Substitutions in a nanobody against a putative esterase

The target is a putative esterase from Bifidobacteriaceae.

Target sequence: MMIGVEPIAFHVDGGTRGPLTLRGTKYLPEHFDEHGKAPVALLFHGFGGNRIDFSGFMVQMARELAERGLVAVTYDRAGHGESDGSFYDTTVTGDVSDALQVAEAVRNLPGCDPDNLHLAGLSLGAVIATWTAPRLAVQPRSIALCSIAASYADEIRGGHLQGCSLSMLDDLGYFDFMGVAMGRAMIDDATASDPYAQAWGFVGRAKFVHGTKDFIPIEYARRYRDVYGERMDLLEIKGGDHGFGNVEHRRIVMQGVGEFISSQAI

Starting nanobody, numbered sequentially along the chain: QLQLVESGGGLVQAGGSLRLSCTASGSTWSMGWFRQGPGKEREFVASIYISSGIIYYADSVKGRFTISRDNAKNTLYLQMNSLKSEDTAVYYCAALYYVSKDRTKLHWGKGTRVTVSS

Folding the sequences together gives this model.
């Protein structure tokens, strides 16, 4: 199967962050017809990551979807990877504002069906997908949510992020995330937000995928039943970790997500 | 088609109270309140899931606003206490409802204006 792989850029109004260029990758199915109406998926990476991350997870998912006939798009969020902006200014609310603009550009790409949009995300990218979906004027048909990091707000309220104390903000003026500085904007944004409340209003179907050995307790995924009711499906990966760092687990995840999104694209 | 009728908006002094109502023409699965201030994007205020009774509030209104429902009247209420100037907005009722077992729709009311004077 020959998947087309092409660079793409998105120009967004970043509000107080000014205009931003966000850089991404477009994955095209074999025999792609730019005059056709292919279903399209937009994929969101995790906190502090990029459009390839986590050990190729984003690439594997994009290729899985393209092998199923979708146009798949990944991009680096503002302040991440090769995109404009500063990680120092990163917030979930800002990422969602950017995602709304990217989604509109993506659904209107040549050869894409603007009424057949799907969203997928890993970790914090899954949170972004759940907030973005109900805010689009024409909602995506489906969303797929891997290792959803809905715990981020509780962690920040408790003074931690990914197991590290936020007290370093007082000492250094920034949170040091593996050599990249994060500012207080993320803290303020998280403490003002309830990720489950912000997901209200999506009318399509949602598939969650979660490992039973993820450092994020699976209960955070299960709580989305309150939001989606019977429109939610949950695939539990026994022994799976946060990034599904096992060949067999990755195969199950990609097949499960691919089958789900393909079924909603018909 | 589902119809939503909001009422109860008006002018109120800071520190005061107001109660909004939203009557639905049929059964709903979940209802909520949203608001849009001058020059701002529409934002979540509160929601309730009808069968489970689960309620969510935006952090900015917790402790001041109370969402409730009269099941006999298909009416959603928002009791707004300790009002602040930043609560000035058009308030929208919204509902999620089933059109079939597998299909849900979202419907918005036309809104009711709340103005909080300082």
């Amino acid at each position: 199967m020959m998947i087309g792989v092409e660079p793409i850029a998105f120009h967004v109004d970043g509000g107080t962050r000014g205009p931003l260029t966000l850089r991404g990758t477009k994955y095209l199915p074999e025999h792609f017809d730019e005059h056709g109406k292919a279903p399209v998926a937009l994929l969101f990476h995790g906190f502090g990551g990029n459009r390839i991350d986590f050990s190729g997870f984003m690439v594997q998912m994009a290729r899985e979807l393209a092998e199923r006939g979708l146009v798949a798009v990944t991009y680096d969020r503002a302040g991440h990877g090769e995109s404009d902006g500063s990680f120092y200014d990163t917030t979930v609310t800002g990422d969602v504002s950017d995602a709304l603009q990217v989604a509109e550009a993506v659904r209107n790409l040549p050869g894409c069906d603007p009424d057949n949009l799907h969203l997928a995300g890993l970790s914090l990218g899954a949170v972004i997908a759940t907030w973005t979906a109900p805010r689009l004027a024409v909602q995506p048909r489906s969303i797929a949510l891997c290792s959803i990091a809905a715990s981020y707000a509780d962690e920040i309220r408790g003074g931690h992020l990914q197991g590290c104390s936020l007290s370093m903000l007082d000492d250094l003026g920034y949170f040091d995330f593996m050599g990249v500085a994060m500012g207080r904007a993320m803290i303020d944004d998280a403490t003002a937000s309830d990720p489950y409340a912000q997901a209200w209003g999506f009318v399509g179907r949602a598939k969650f995928v979660h490992g039973t050995k993820d450092f994020i307790p699976i209960e955070y995924a299960r709580r989305y039943r309150d939001v989606y009711g019977e429109r939610m499906d949950l695939l539990e990966i026994k022994g799976g970790d946060h990034g599904f760092g096992n060949v067999e687990h990755r195969r199950i995840v990609m097949q499960g997500v691919g089958e789900f999104i393909s079924s909603q694209a018909i | 088609q589902l119809q939503l009728v909001e009422s109860g908006g008006g002018l109120v002094q800071a520190g005061g109270s107001l109660r909004l109502s939203c009557t639905a023409s049929g059964s709903t699965w979940s209802m909520g309140w949203f608001r849009q201030g001058p020059g701002k994007e529409r934002e979540f205020v509160a929601s309730i899931y009808i069968s489970s009774g689960i309620i969510y509030y935006a952090d900015s209104v917790k402790g001041r606003f109370t969402i409730s429902r009269d099941n006999a009247k298909n009416t959603l209420y928002l009791q707004m206490n300790s009002l602040k100037s930043e609560d000035t907005a058009v308030y929208y009722c919204a509902a999620l409802y089933y059109v079939s077992k597998d299909r849900t729709k979202l419907h918005w009311g036309k809104g009711t204006r709340v103005t909080v004077s300082s």

All structures and binding changes described here are computed predictions, not laboratory measurements.

The first design combines p.Ile54Thr, p.Tyr56Gly and p.Leu106Gly. In the starting nanobody, Ile54 rests against target Asp226, Tyr56 lies across target Asp194, Tyr196 and Ala197, and Leu106 meets target Trp200. The design underperforms badly in silico, so the start remains the parent sequence. No reliable pose emerges, perhaps because three contacting side chains shrink at once.

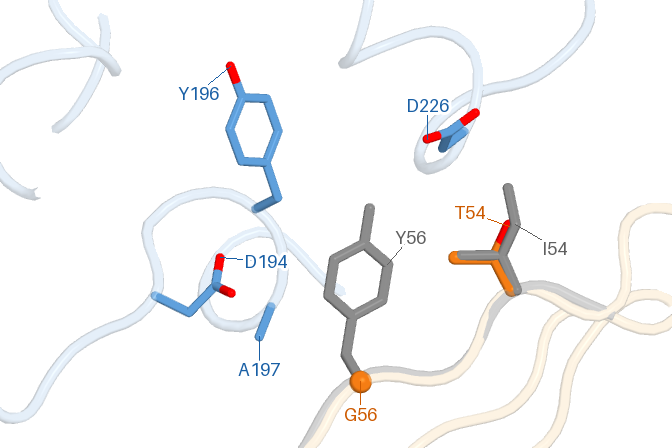
Substitutions p.Tyr56Gly and p.Ile54Thr are overlaid on the parent pose, with old side chains gray, new ones orange, and target Asp194, Tyr196, Ala197 and Asp226 blue. Here and below, any dashes link polar atoms that lie close in one sampled model; only those that persist from model to model count as bonds in the text.

Next come p.Ile54Tyr, p.Ala95Tyr and p.Leu106Tyr. Binder Ile54 contacts target Asp226, while Ala95 grazes target Trp200 and Leu106 sits against it. Predicted binding is greatly diminished relative to the parent sequence. The nanobody cannot be placed with confidence. The added rings may crowd the interface, though none can be blamed individually.

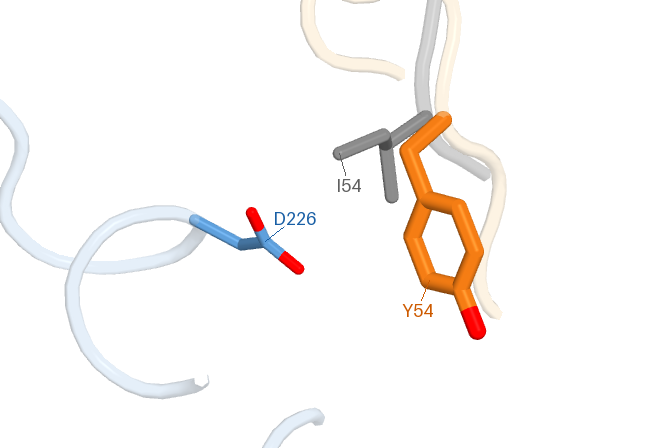
Substitution p.Ile54Tyr is overlaid on the parent pose beside target Asp226.

The single substitution p.Thr104Trp replaces a threonine that touches target Val203. This design outperforms the parent sequence in silico and takes its place. Binder Trp104 keeps the Val203 contact and also reaches target Arg231, probably because an indole spans surface that a short threonine cannot.

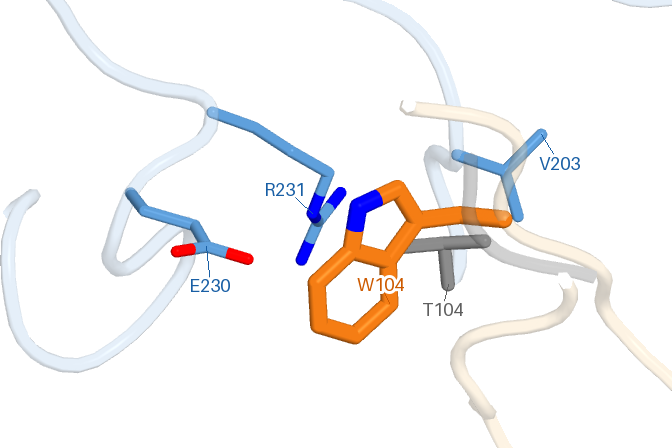
Substitution p.Thr104Trp is shown with target Val203, Glu230 and Arg231.

On that background, p.Asp102Tyr changes an aspartate with no persistent target contact. It is predicted to diminish binding sharply and is not kept. Binder Tyr102 lies against target Arg205, and binder Ser30 gains packing with target Trp200, so the contacts do not explain the loss.

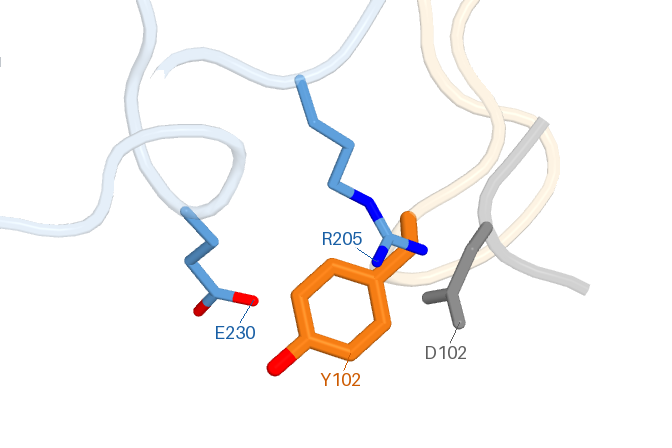
Substitution p.Asp102Tyr appears with target Arg205 and Glu230.

With p.Ser47Phe, a ring replaces a serine that only brushes target Trp200 in the current parent sequence. The design underperforms by a wide margin in silico. It has no dependable pose, and a reasonable inference is that phenylalanine needs more room than exists beside the target's indole.

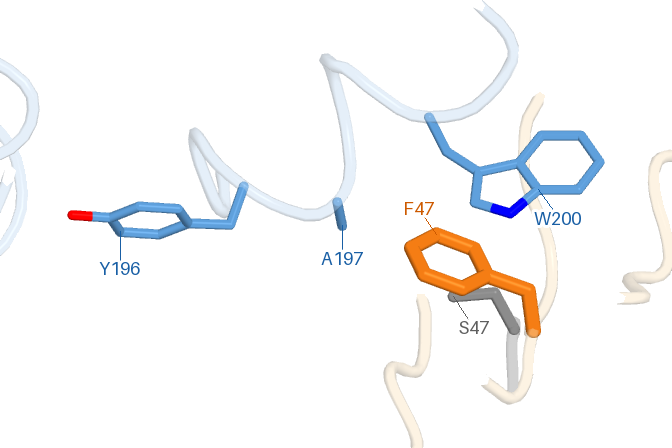
Substitution p.Ser47Phe is drawn with target Tyr196, Ala197 and Trp200.

Another design carries p.Tyr56Glu, p.Tyr98Phe and p.Leu106Ile. Binder Tyr56 covers target Asp194, Tyr196 and Ala197, binder Tyr98 has no consistent partner, and binder Leu106 contacts target Trp200 and Gly201. Together the substitutions are predicted to diminish binding severely. The binding geometry is uncertain. A glutamate near target Asp194 could be repelled, but its effect is not separated from the other two.

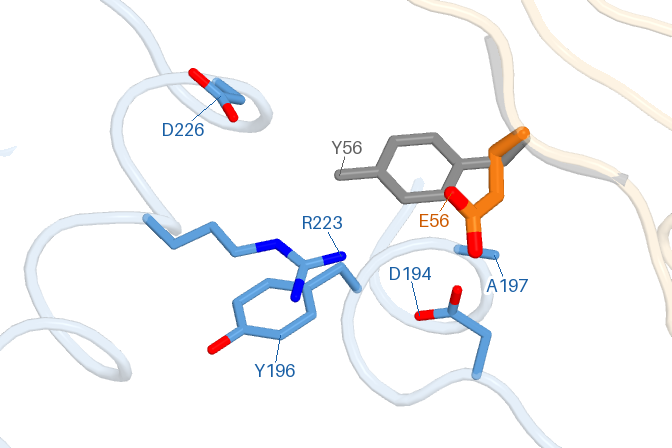
Substitution p.Tyr56Glu is superimposed on the parent pose among target Asp194, Tyr196, Ala197, Arg223 and Asp226.

Taken alone, p.Tyr98Phe removes just the hydroxyl from a residue with no lasting hold on the target. In silico, it heavily underperforms the parent sequence. Binder Phe98 makes no stable target contact either, while binder Ser30 adds packing against target Trp200. The contacts leave this result unexplained, but it suggests that this substitution could have contributed to the preceding loss.

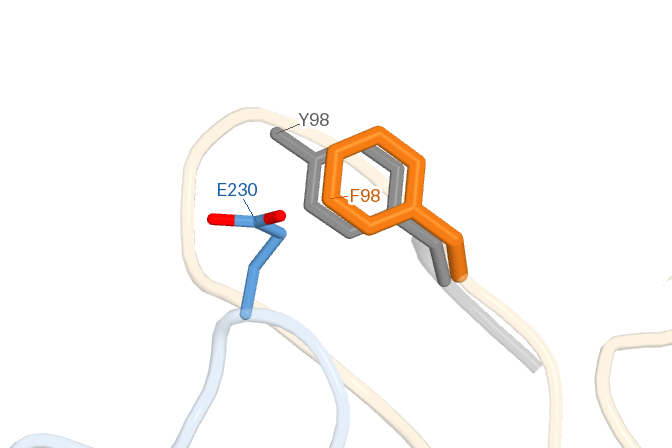
Substitution p.Tyr98Phe is shown with target Glu230.

The pair p.Leu96Ile and p.Leu106Tyr alters two leucines that both lie against target Trp200 and Gly201. The prediction is for much diminished binding, and the parent sequence stands. With no trustworthy pose, one can only suspect that a beta-branched side chain, a larger ring or both fit this surface less well than leucine.

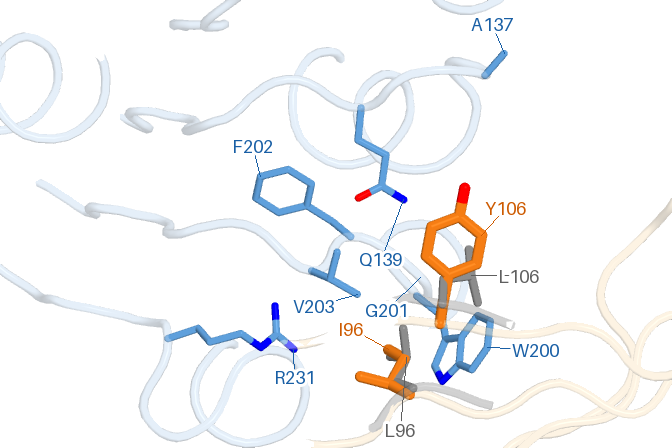
Substitutions p.Leu106Tyr and p.Leu96Ile appear with target residues including Gln139, Trp200, Gly201, Phe202 and Val203.

The next design makes p.Trp104Tyr and p.Lys105Arg. Binder Trp104 contacts target Val203 and Arg231, whereas binder Lys105 only skims Val203. The pair is predicted to boost binding, and this becomes the parent sequence. Both new residues keep their predecessors' contacts. Elsewhere, binder Trp29 gains a hydrogen bond to the backbone of target Val227, and binder Ser30 and Lys101 settle against target Trp200 and Glu230, respectively. A smaller ring may let the nanobody seat more closely, although the arginine could also contribute.

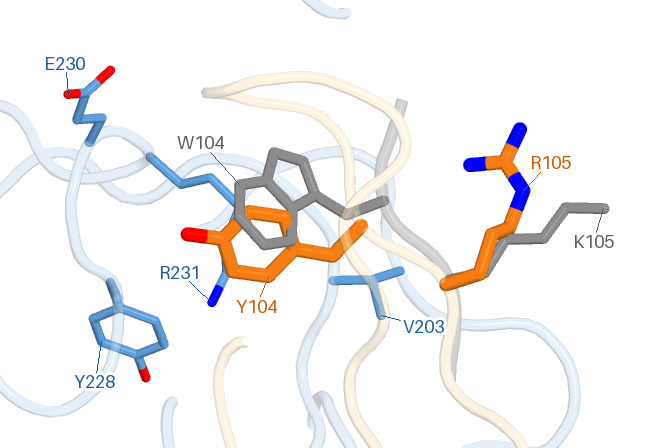
Substitutions p.Trp104Tyr and p.Lys105Arg are drawn with target Val203, Tyr228, Glu230 and Arg231.

Substitutions p.Gly32Asn and p.Tyr56Arg change a glycine in marginal contact with target Trp200 and the tyrosine over target Asp194, Tyr196 and Ala197. This design greatly underperforms the new parent sequence in silico. No convincing complex is modelled. Asparagine may crowd the target's tryptophan, or arginine may be a poor replacement for an aromatic face despite the nearby negative charge.

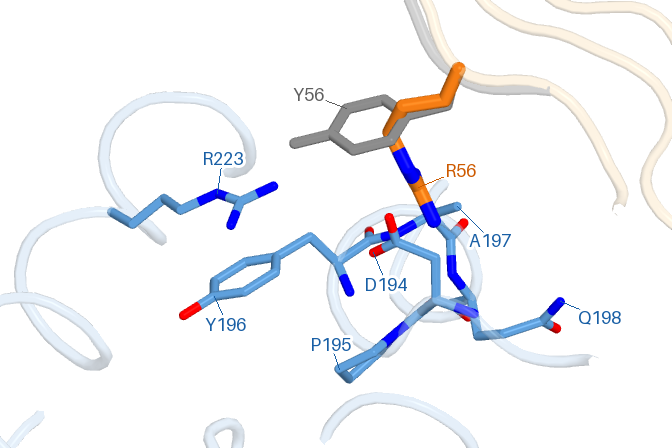
Substitution p.Tyr56Arg is laid onto the parent pose with target residues including Asp194, Tyr196, Ala197 and Arg223.

In the following design, p.Ser30Asp accompanies the reversion p.Arg105Lys. Binder Ser30 hydrogen bonds to target Trp200 and nestles against it, while binder Arg105 lightly touches target Val203. Modelled binding is strongly diminished. The pose is unresolved. Since lysine was tolerated earlier, suspicion falls on a carboxylate forced against the indole, though that change is not tested alone.

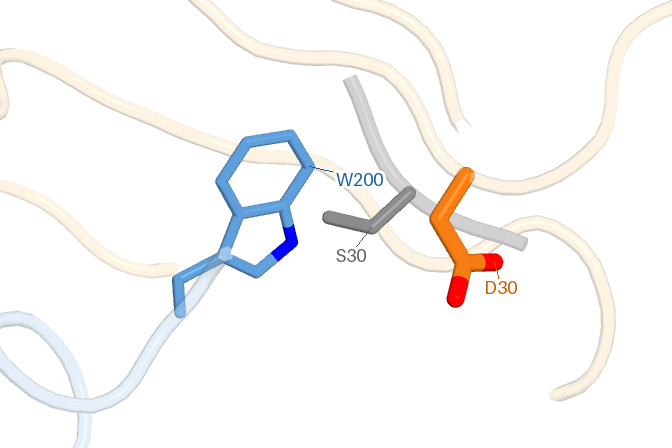
Substitution p.Ser30Asp is shown beside target Trp200.

Then p.Tyr49Arg and p.Leu106His replace a tyrosine lying on target Asp226 and Val227 and the leucine on target Trp200. The design underperforms the parent sequence severely in silico. It yields no reliable placement, plausibly because more polar groups take over one or both packing roles.

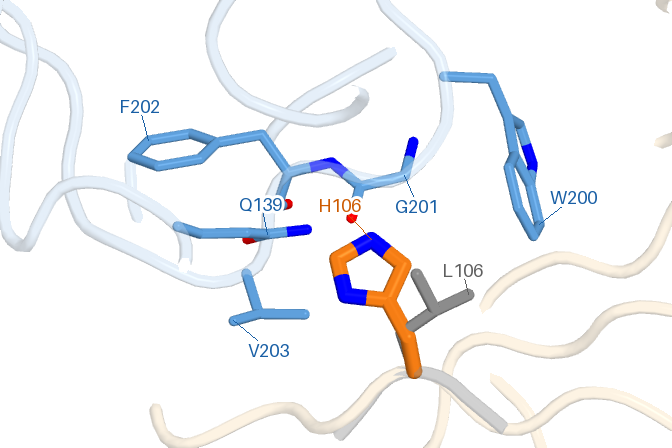
Substitution p.Leu106His is overlaid on the parent pose with target Gln139, Trp200, Gly201, Phe202 and Val203.

The combination of p.Ile54Lys and p.Leu106Gln changes the aliphatic residues that meet target Asp226 and Trp200, respectively. It is predicted to diminish binding greatly and is dropped. Binder Lys54 still touches Asp226, but without a salt bridge. Binder Gln106 leaves Trp200 to contact target Gly201 and hydrogen bond to its backbone. Binder Ser30, Tyr56 and Lys101 also lose packing against target Trp200, Asp194 and Glu230, respectively. The new hydrogen bond apparently cannot repay the lost packing.

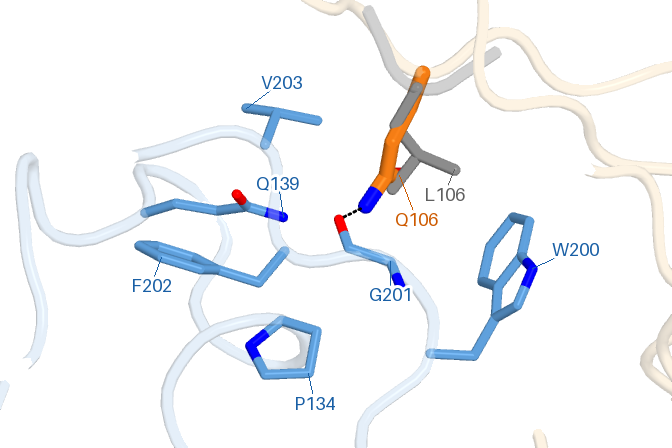
Substitution p.Leu106Gln appears with target residues including Gln139, Trp200, Gly201 and Val203.

Another design brings together p.Ser100Ala, p.Asp102Tyr and p.Tyr104Leu. In the parent sequence, Ser100 has no regular target contact, Asp102 now forms a salt bridge with target Arg205, and Tyr104 rests on target Val203 and Arg231. The design outperforms that parent in silico, and all three substitutions are kept. Binder Ala100 still has no steady partner, while Tyr102 spreads over target Arg205, Glu230 and Arg231. Binder Leu104 retains both neighbours and adds a backbone-to-backbone hydrogen bond with target Val203. Binder Arg103 also reaches Val203, although Ser30 and Lys101 lose their packing. Since p.Asp102Tyr was costly alongside Trp104, the ring may need a smaller neighbour at 104, but the backgrounds also differ at binder positions 100 and 105.

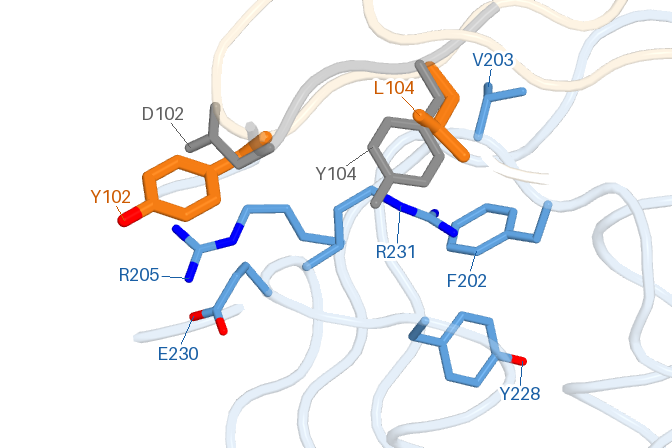
Substitutions p.Tyr104Leu and p.Asp102Tyr are drawn with target Phe202, Val203, Arg205, Tyr228, Glu230 and Arg231.

This last design is the best overall and far outperforms the start in silico. It differs from the start by p.Ser100Ala, p.Asp102Tyr, p.Thr104Leu and p.Lys105Arg, and its interface is predicted with confidence.

Final sequence: QLQLVESGGGLVQAGGSLRLSCTASGSTWSMGWFRQGPGKEREFVASIYISSGIIYYADSVKGRFTISRDNAKNTLYLQMNSLKSEDTAVYYCAALYYVAKYRLRLHWGKGTRVTVSS

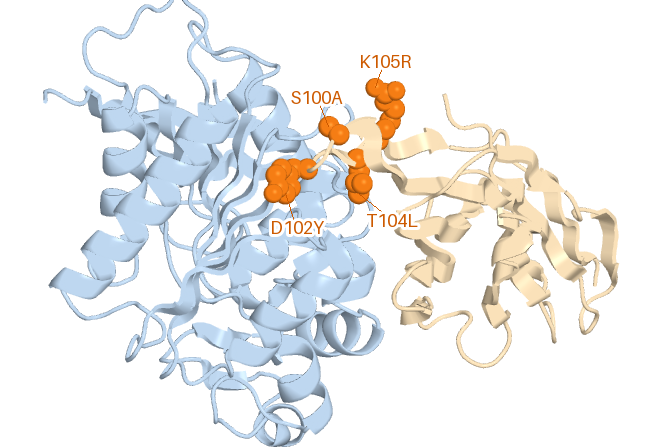
The whole final complex is shown with the target pale blue, the binder pale orange and the side chains that differ from the start as orange spheres.

The predictions favor a binder that surrounds target Trp200 with nonpolar and aromatic side chains, here Phe34, Tyr49, Ala94, Leu96 and Leu106, plus a hydrogen bond from the small, neutral Ser30. Beside that core, they favor binder Tyr56 across target Asp194, Tyr196 and Ala197, binder Ile54 against target Asp226, and binder Trp29 bonded to the backbone of target Val227.

The predicted gains come from the binder loop spanning positions 100 to 105. Position 104 suits a hydrophobic or aromatic residue that reaches both target Val203 and Arg231. Tyrosine at 102 is favored only in the company of Ala100, Leu104 and Arg105. Binder Tyr98, which contacts target Arg231 in the final model, is best left with its hydroxyl, and a bulky ring at binder position 47 is best avoided. Every design that replaces binder Ile54, Tyr56 or Leu106, or adds a charge at 30 or 49, fares far worse in silico, although those substitutions always come in combination and their individual costs remain uncertain.